# Mutational analysis of a nanobody designed against a DUF6894 protein

The target was a DUF6894 domain-containing protein from Bradyrhizobium genosp. SA-3.

Target sequence: MKATRYFFNFTGEGRTLVDEGGVELDNFEQVKAYASKRAAVLRENAYMVEDWTEWRVEILDSSLRVVLTLPLTECVSG

Starting nanobody, numbered sequentially along the chain: QVQLVESGGGLVQAEGSLRLSCLVSGDVDDLNKMGWYRQAPGKQREFVARIFPGRLALYADSVRGRFTISKDNSKKTLYLQMGSLQPEDTAVYYCRLREGGDYWGQGTQVTVSS

All structures and outcomes were computed, and none was measured experimentally.

## F52W

The F52W mutant showed poorer predicted binding than the starting design, the first incumbent. In the binder's CDR2, F52 had rested against target L17, V41, N45 and M48. Tryptophan kept L17 and N45 but exchanged V41 and M48 for L42, and the hydrogen bond from binder R50 to target N45 disappeared. The indole was probably too bulky to sit where the phenyl ring had.

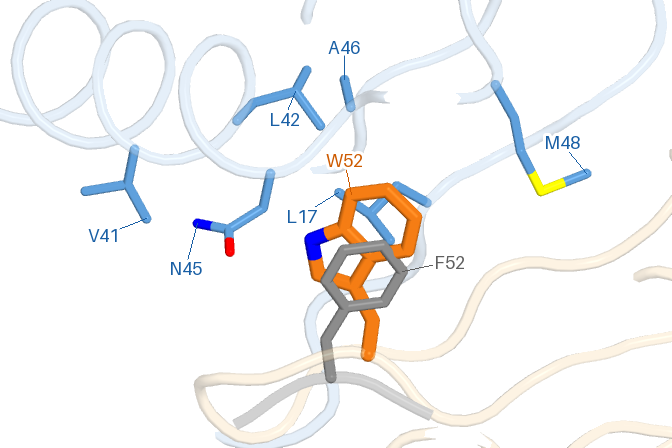
F52W beside target L17, V41, L42, N45 and M48, with the old side chain in gray, the new one in orange and target residues in blue. The close-ups each come from a single predicted structure, whose polar contacts are dashed; some don't hold up in repeat predictions, and the text doesn't count them.

## L58N/Y59S

According to the model, L58N/Y59S greatly weakened the interface, and the mutant could not be placed reliably on the target. Binder L58 had contacted target R15, T16, L17 and M48, while its CDR2 neighbour Y59 lay against V18 and formed a main-chain hydrogen bond with T16. Both replacements offered less nonpolar surface, a plausible cause, although their effects could not be separated.

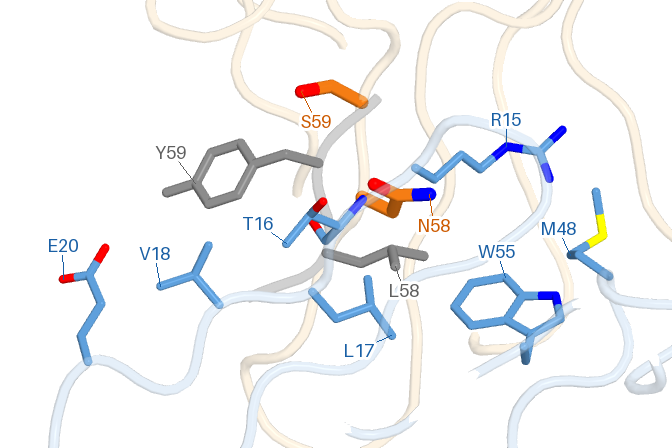
L58N/Y59S with target R15, T16, L17, V18 and M48.

## F52Y/L58Y

For F52Y/L58Y, predicted binding worsened sharply. No dependable binding mode emerged, so there were no new contacts to examine. Both original side chains had touched target L17 and M48, and larger, hydroxyl-bearing replacements may have crowded this shared hydrophobic patch.

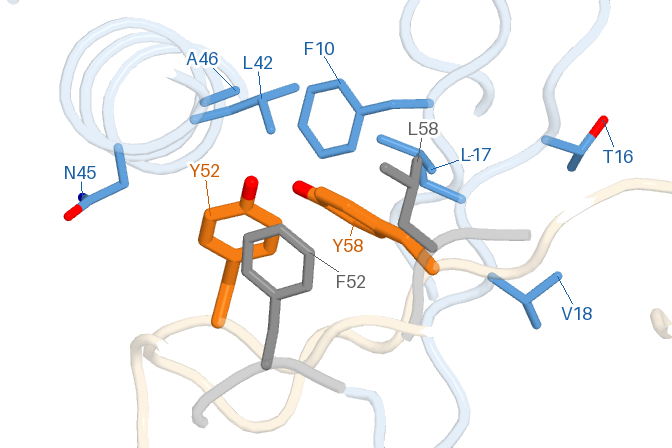
F52Y/L58Y with target F10, T16, L17, V18, L42 and N45.

## Y59F

Y59F left the binder's modelled hold on the target about as it was, and the incumbent was retained. Phenylalanine preserved both the main-chain bond to target T16 and the contact with V18. The tyrosine hydroxyl therefore appeared dispensable.

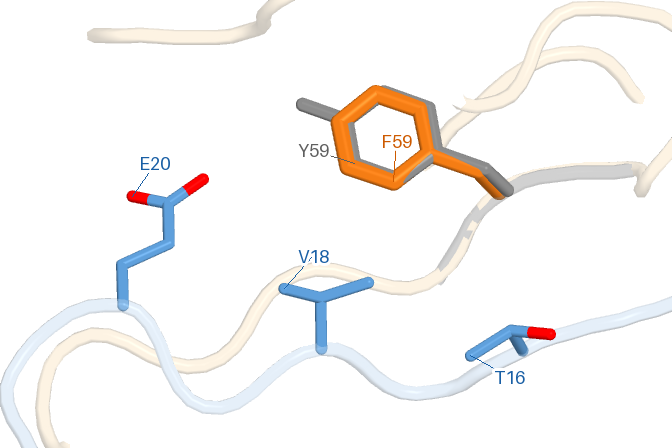
Y59F with target T16, V18 and E20.

## R55N

Applied to the incumbent, R55N was predicted to disfavor binding. R55, in CDR2, had made a backbone hydrogen bond with target E20 and lain along E20 and G21 in a loop. Asparagine lost that bond and only grazed V18 and E20, while the contact with target M48 passed from binder F52 to framework F47. In this setting, the shorter residue seemed to leave the CDR2 turn poorly anchored.

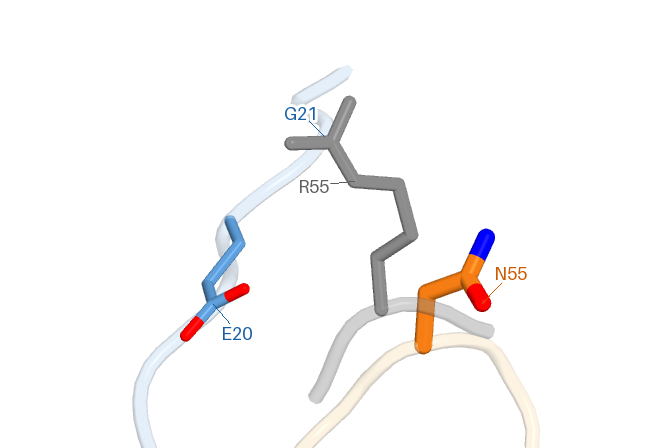
R55N with target E20 and G21.

## F52L/R98V

With F52L/R98V, the complex was expected to form far less readily. Leucine retained target L17 and N45 but no longer reached V41 or M48. In CDR3, valine made no lasting contact where R98 had met target Y47. Binder R50 also lost its hydrogen bond to Y47, and L58 its contact with M48. Both shorter side chains apparently loosened this side of the site, but neither could be blamed alone.

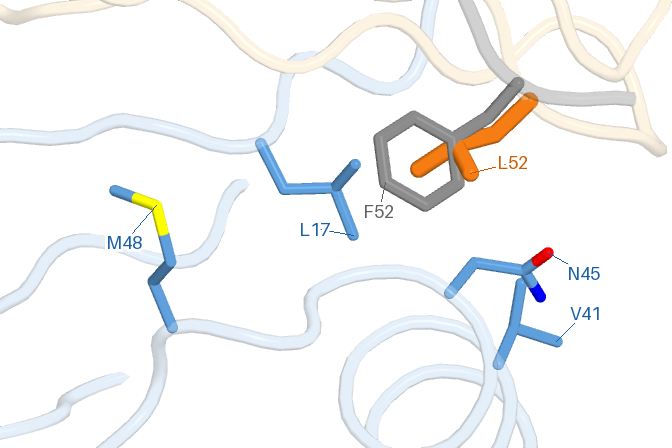
The F52L mutation with target L17, V41, N45 and M48.

## R55L/L58W

The R55L/L58W mutant showed much poorer predicted binding, and its position on the target was uncertain. It removed a positive charge near target E20 and put a large indole where leucine had met R15, T16, L17 and M48. Either mutation might have disturbed the fit of CDR2.

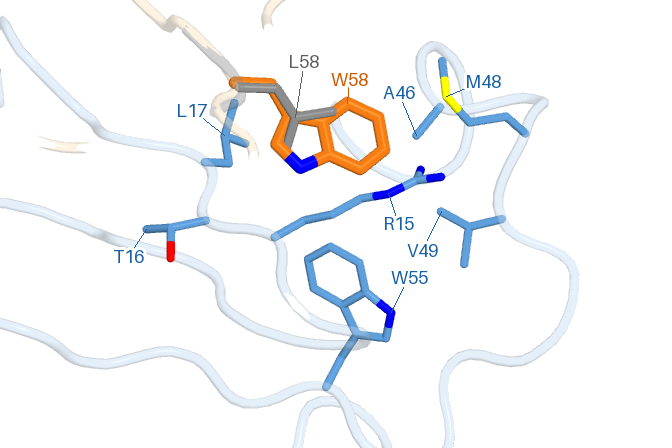
The L58W mutation with target R15, T16, L17, M48 and W55.

## F52Y

The model indicated that F52Y alone weakened the interface. Tyrosine kept only target L17, giving up V41, N45 and M48, although binder F47 picked up M48. Since the sole chemical difference was a hydroxyl, this largely nonpolar site probably lacked either room or a hydrogen-bonding partner for it.

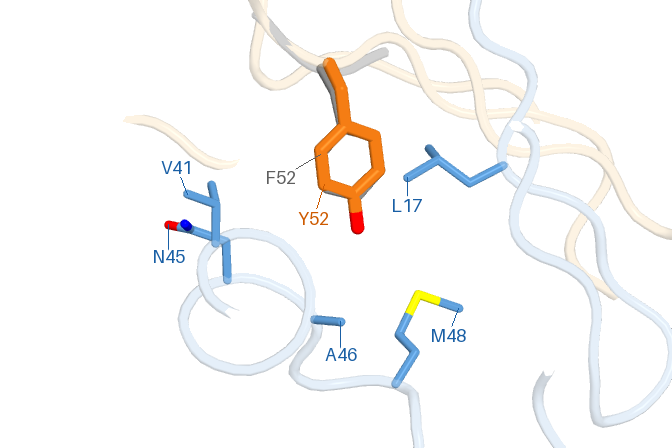
F52Y with target L17, V41, N45 and M48.

## A57G

In the case of A57G, computed binding worsened. This CDR2 position kept its main-chain bond with target V18, but contacts shifted around it. Binder F52 left target V41 and M48 for A46, binder L56 also lost V41, and R50 gained contacts with N45 and Y47. Glycine's flexibility may have unsettled the segment that presented the hydrophobic side chains.

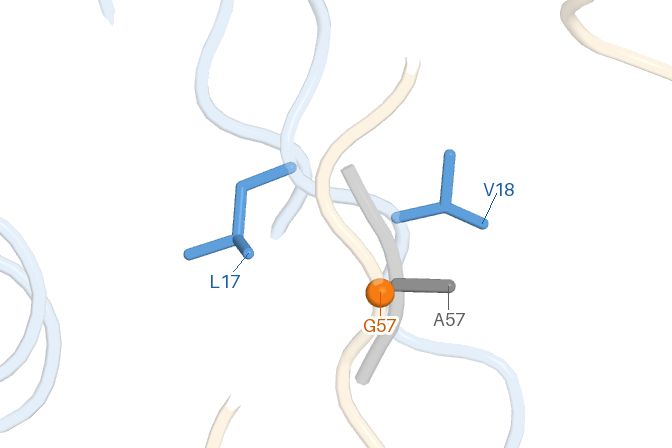
A57G with target L17 and V18.

## L56F/A57S

L56F/A57S tightened the predicted hold on the target, and this mutant became the incumbent. L56, in CDR2, had touched target L17, D19 and V41. Phenylalanine kept these and added F10, V18 and R38, apparently filling more of the space between the target's strands and helix. Serine preserved the main-chain bond to V18 and added a hydrogen bond to E20, a natural partner for a hydroxyl.

The backbone of binder G54 also gained a hydrogen bond to target R38. Binder R50 lost its bond to target N45, and binder R98 its contact with target Y47, so neither seemed essential. The comparison did not divide the credit between the mutations.

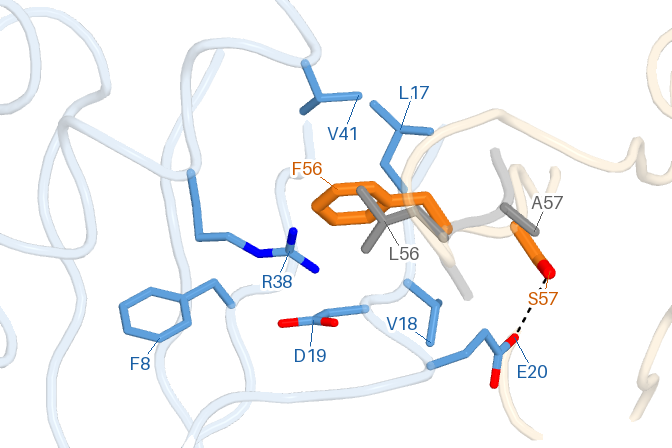
L56F/A57S with target L17, V18, D19, E20, R38 and V41.

## F56Y/L58S

Introduced into the new incumbent, F56Y/L58S strongly disfavored binding in the model, which found no trustworthy arrangement of the complex. Tyrosine brought a hydroxyl to the ring near target F10 and V41, while serine removed the hydrophobic bulk facing L17 and M48. Either could have been costly.

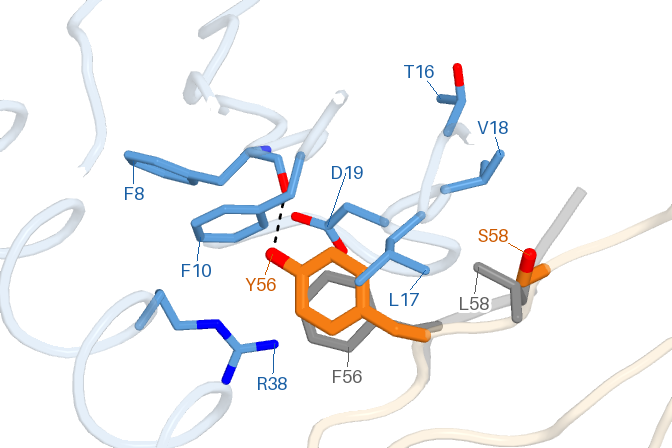
F56Y/L58S with target F8, F10, T16, L17, D19 and R38.

## R55N

When the incumbent carrying F56 and S57 underwent R55N, the complex was predicted to form more readily, and the mutation was carried forward. This time asparagine kept the backbone bond with target E20 and lay against that residue, whereas arginine had lain against G21.

The same mutation had been unfavorable in the starting design, where that bond was lost. F56 and S57 may have steadied the turn enough to accommodate asparagine, although the small change in contacts did not fully explain the gain.

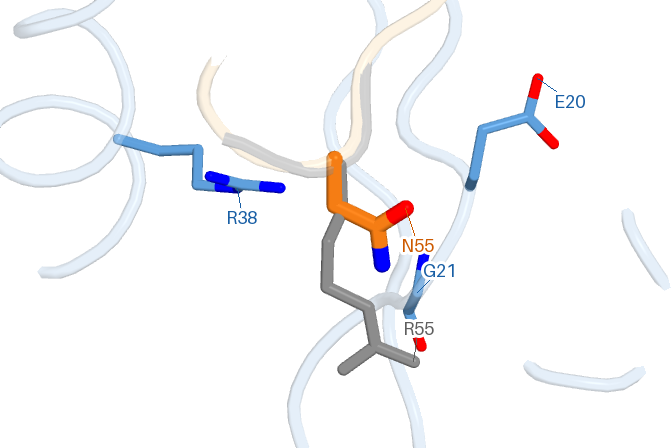
R55N with target E20, G21 and R38.

## Y59E

The Y59E mutant showed far poorer predicted binding and had no well-defined placement. Glutamate replaced the ring that had covered target V18 with a negative charge, in the vicinity of the acidic E20. Given that phenylalanine had been tolerated, loss of the ring was a likely cause, perhaps compounded by repulsion.

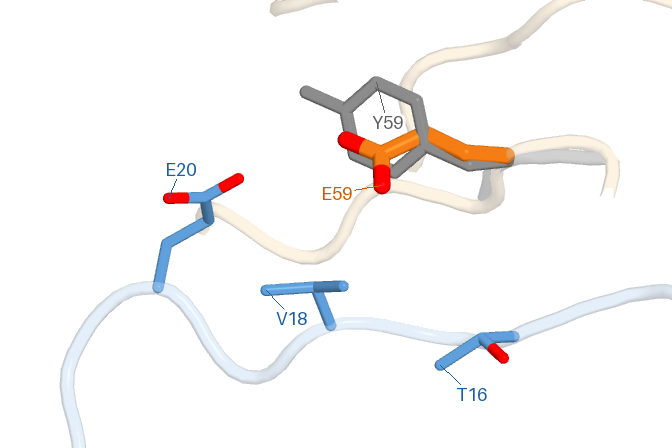
Y59E, laid onto the earlier design's pose, with target T16, V18 and E20.

## L58I

The model suggested that L58I severely weakened the interface, leaving the binding mode unresolved. Isoleucine matches leucine in size and is similarly hydrophobic, but branches closer to the backbone. The surface formed by target R15, T16, L17 and M48 therefore seemed to select for shape as well as hydrophobicity.

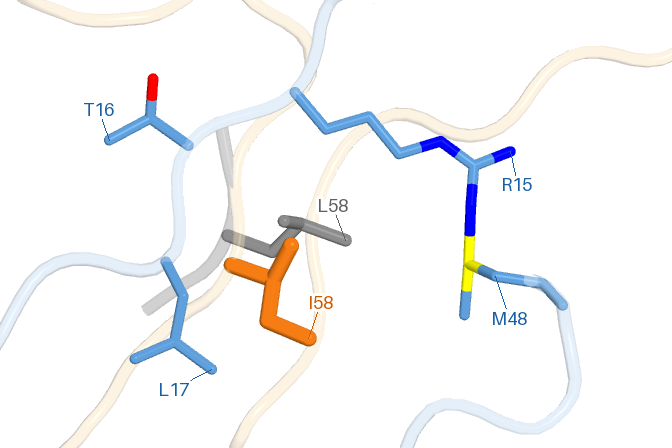
L58I with target R15, T16, L17 and M48.

## N55R/F56L

With N55R/F56L, which restored two starting residues while keeping S57, predicted binding worsened greatly. Arginine retained the backbone bond to target E20 and regained G21, but leucine reached only L17 and D19. Binder F52 lost target V41 and M48, and the bond from binder G54 to target R38 disappeared. Arginine alongside F56 had been only moderately inferior to asparagine, so the larger fall suggested an important role for the ring at 56.

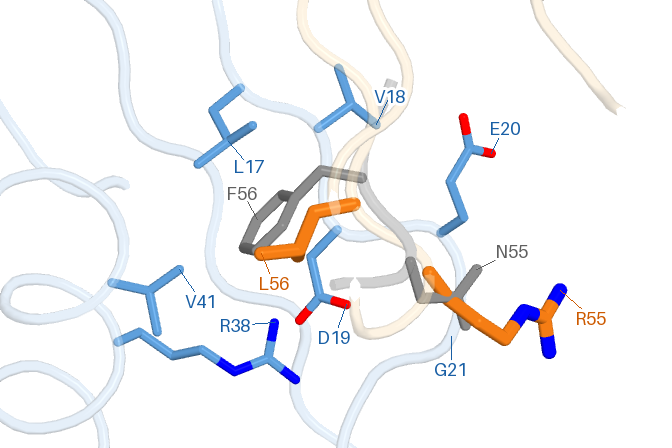
N55R/F56L with target L17, D19, E20, G21, R38 and V41.

## G54M/N55G

G54M/N55G left the computed hold much looser than the incumbent's. The backbone bonds to target R38 and E20 both survived, but glycine at 55 lost the side-chain contact with E20. Methionine reached target V41, while binder F52 and F56 both lost it, and F52 also left M48 for A46. Methionine may have displaced the rings, or moving the glycine may have reshaped the turn.

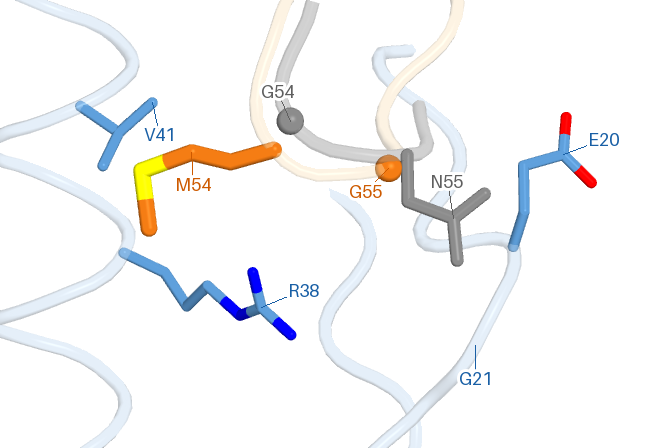
G54M/N55G with target E20, G21, R38 and V41.

## Y59G

Applied to the incumbent, Y59G was predicted to disfavor binding heavily, and no reliable complex was obtained. Glycine could in principle still bond to the main chain of target T16, but it offered nothing to cover V18 and made the backbone more flexible. Because no charge was introduced, the result reinforced the case for a ring here.

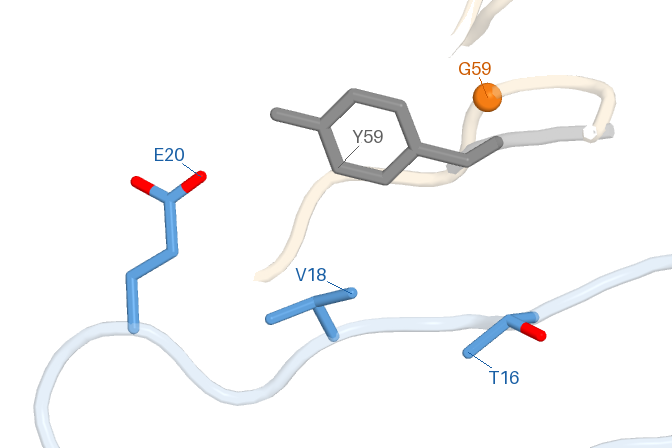
Y59G with target T16, V18 and E20.

## L58W

After L58W, the complex was expected to form much less readily. Tryptophan kept leucine's partners and extended to target A46, V49 and W55. However, binder F52 exchanged target V41 and M48 for L42, and the bond to target R38 moved from binder G54 to P53. The indole probably won its extra contacts by pushing the rest of CDR2 out of position.

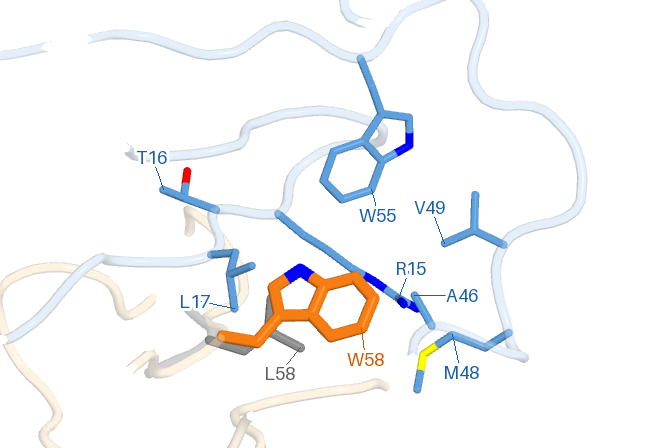
L58W with target R15, T16, L17, A46, M48, V49 and W55.

## The resulting design

The best design was R55N/L56F/A57S, which had a confidently modelled interface and better predicted binding than the starting nanobody.

Final sequence: QVQLVESGGGLVQAEGSLRLSCLVSGDVDDLNKMGWYRQAPGKQREFVARIFPGNFSLYADSVRGRFTISKDNSKKTLYLQMGSLQPEDTAVYYCRLREGGDYWGQGTQVTVSS

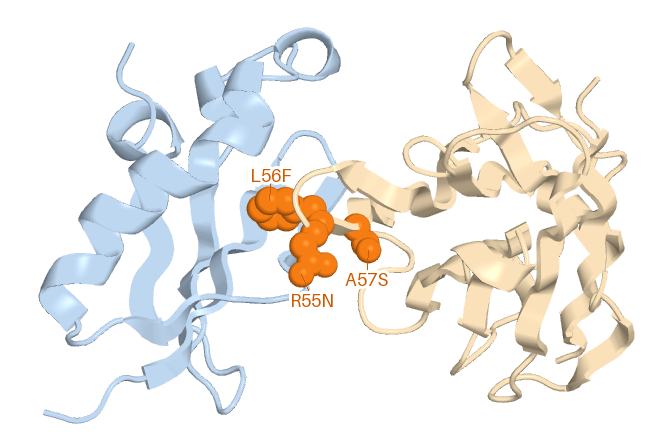
The whole final complex, with the target in pale blue, the binder in pale orange and the side chains that differ from the start as orange spheres.

## What the predictions favored

The predictions favored a binder whose CDR2 ran along the target's strand from R15 to D19 and its flanking loops. Backbone hydrogen bonds joined binder N55, S57, Y59 and D61 to target E20, V18, T16 and G14, respectively, and binder G54 accepted a bond from target R38. The framework also contributed: binder F47 and D61 contacted target R15, and binder R64 formed a salt bridge with target E58.

Around target L17, V41 and M48, the preference was for closely fitting hydrophobic side chains: phenylalanine at binder positions 52 and 56, and leucine at 58. Position 59 called for an aromatic ring over target V18, with or without a hydroxyl. Near target E20, serine at 57 and asparagine at 55 were favored in the company of F56. Glycine at 54 was best retained, although it was replaced only in a double mutant.

The mutations to avoid were a larger or hydroxylated ring at 52, altered branching or added bulk at 58, loss of the ring at 56 or 59, and glycine at 57. Contacts gained at the expense of those between binder F52 and target V41 and M48 consistently accompanied poorer predicted binding.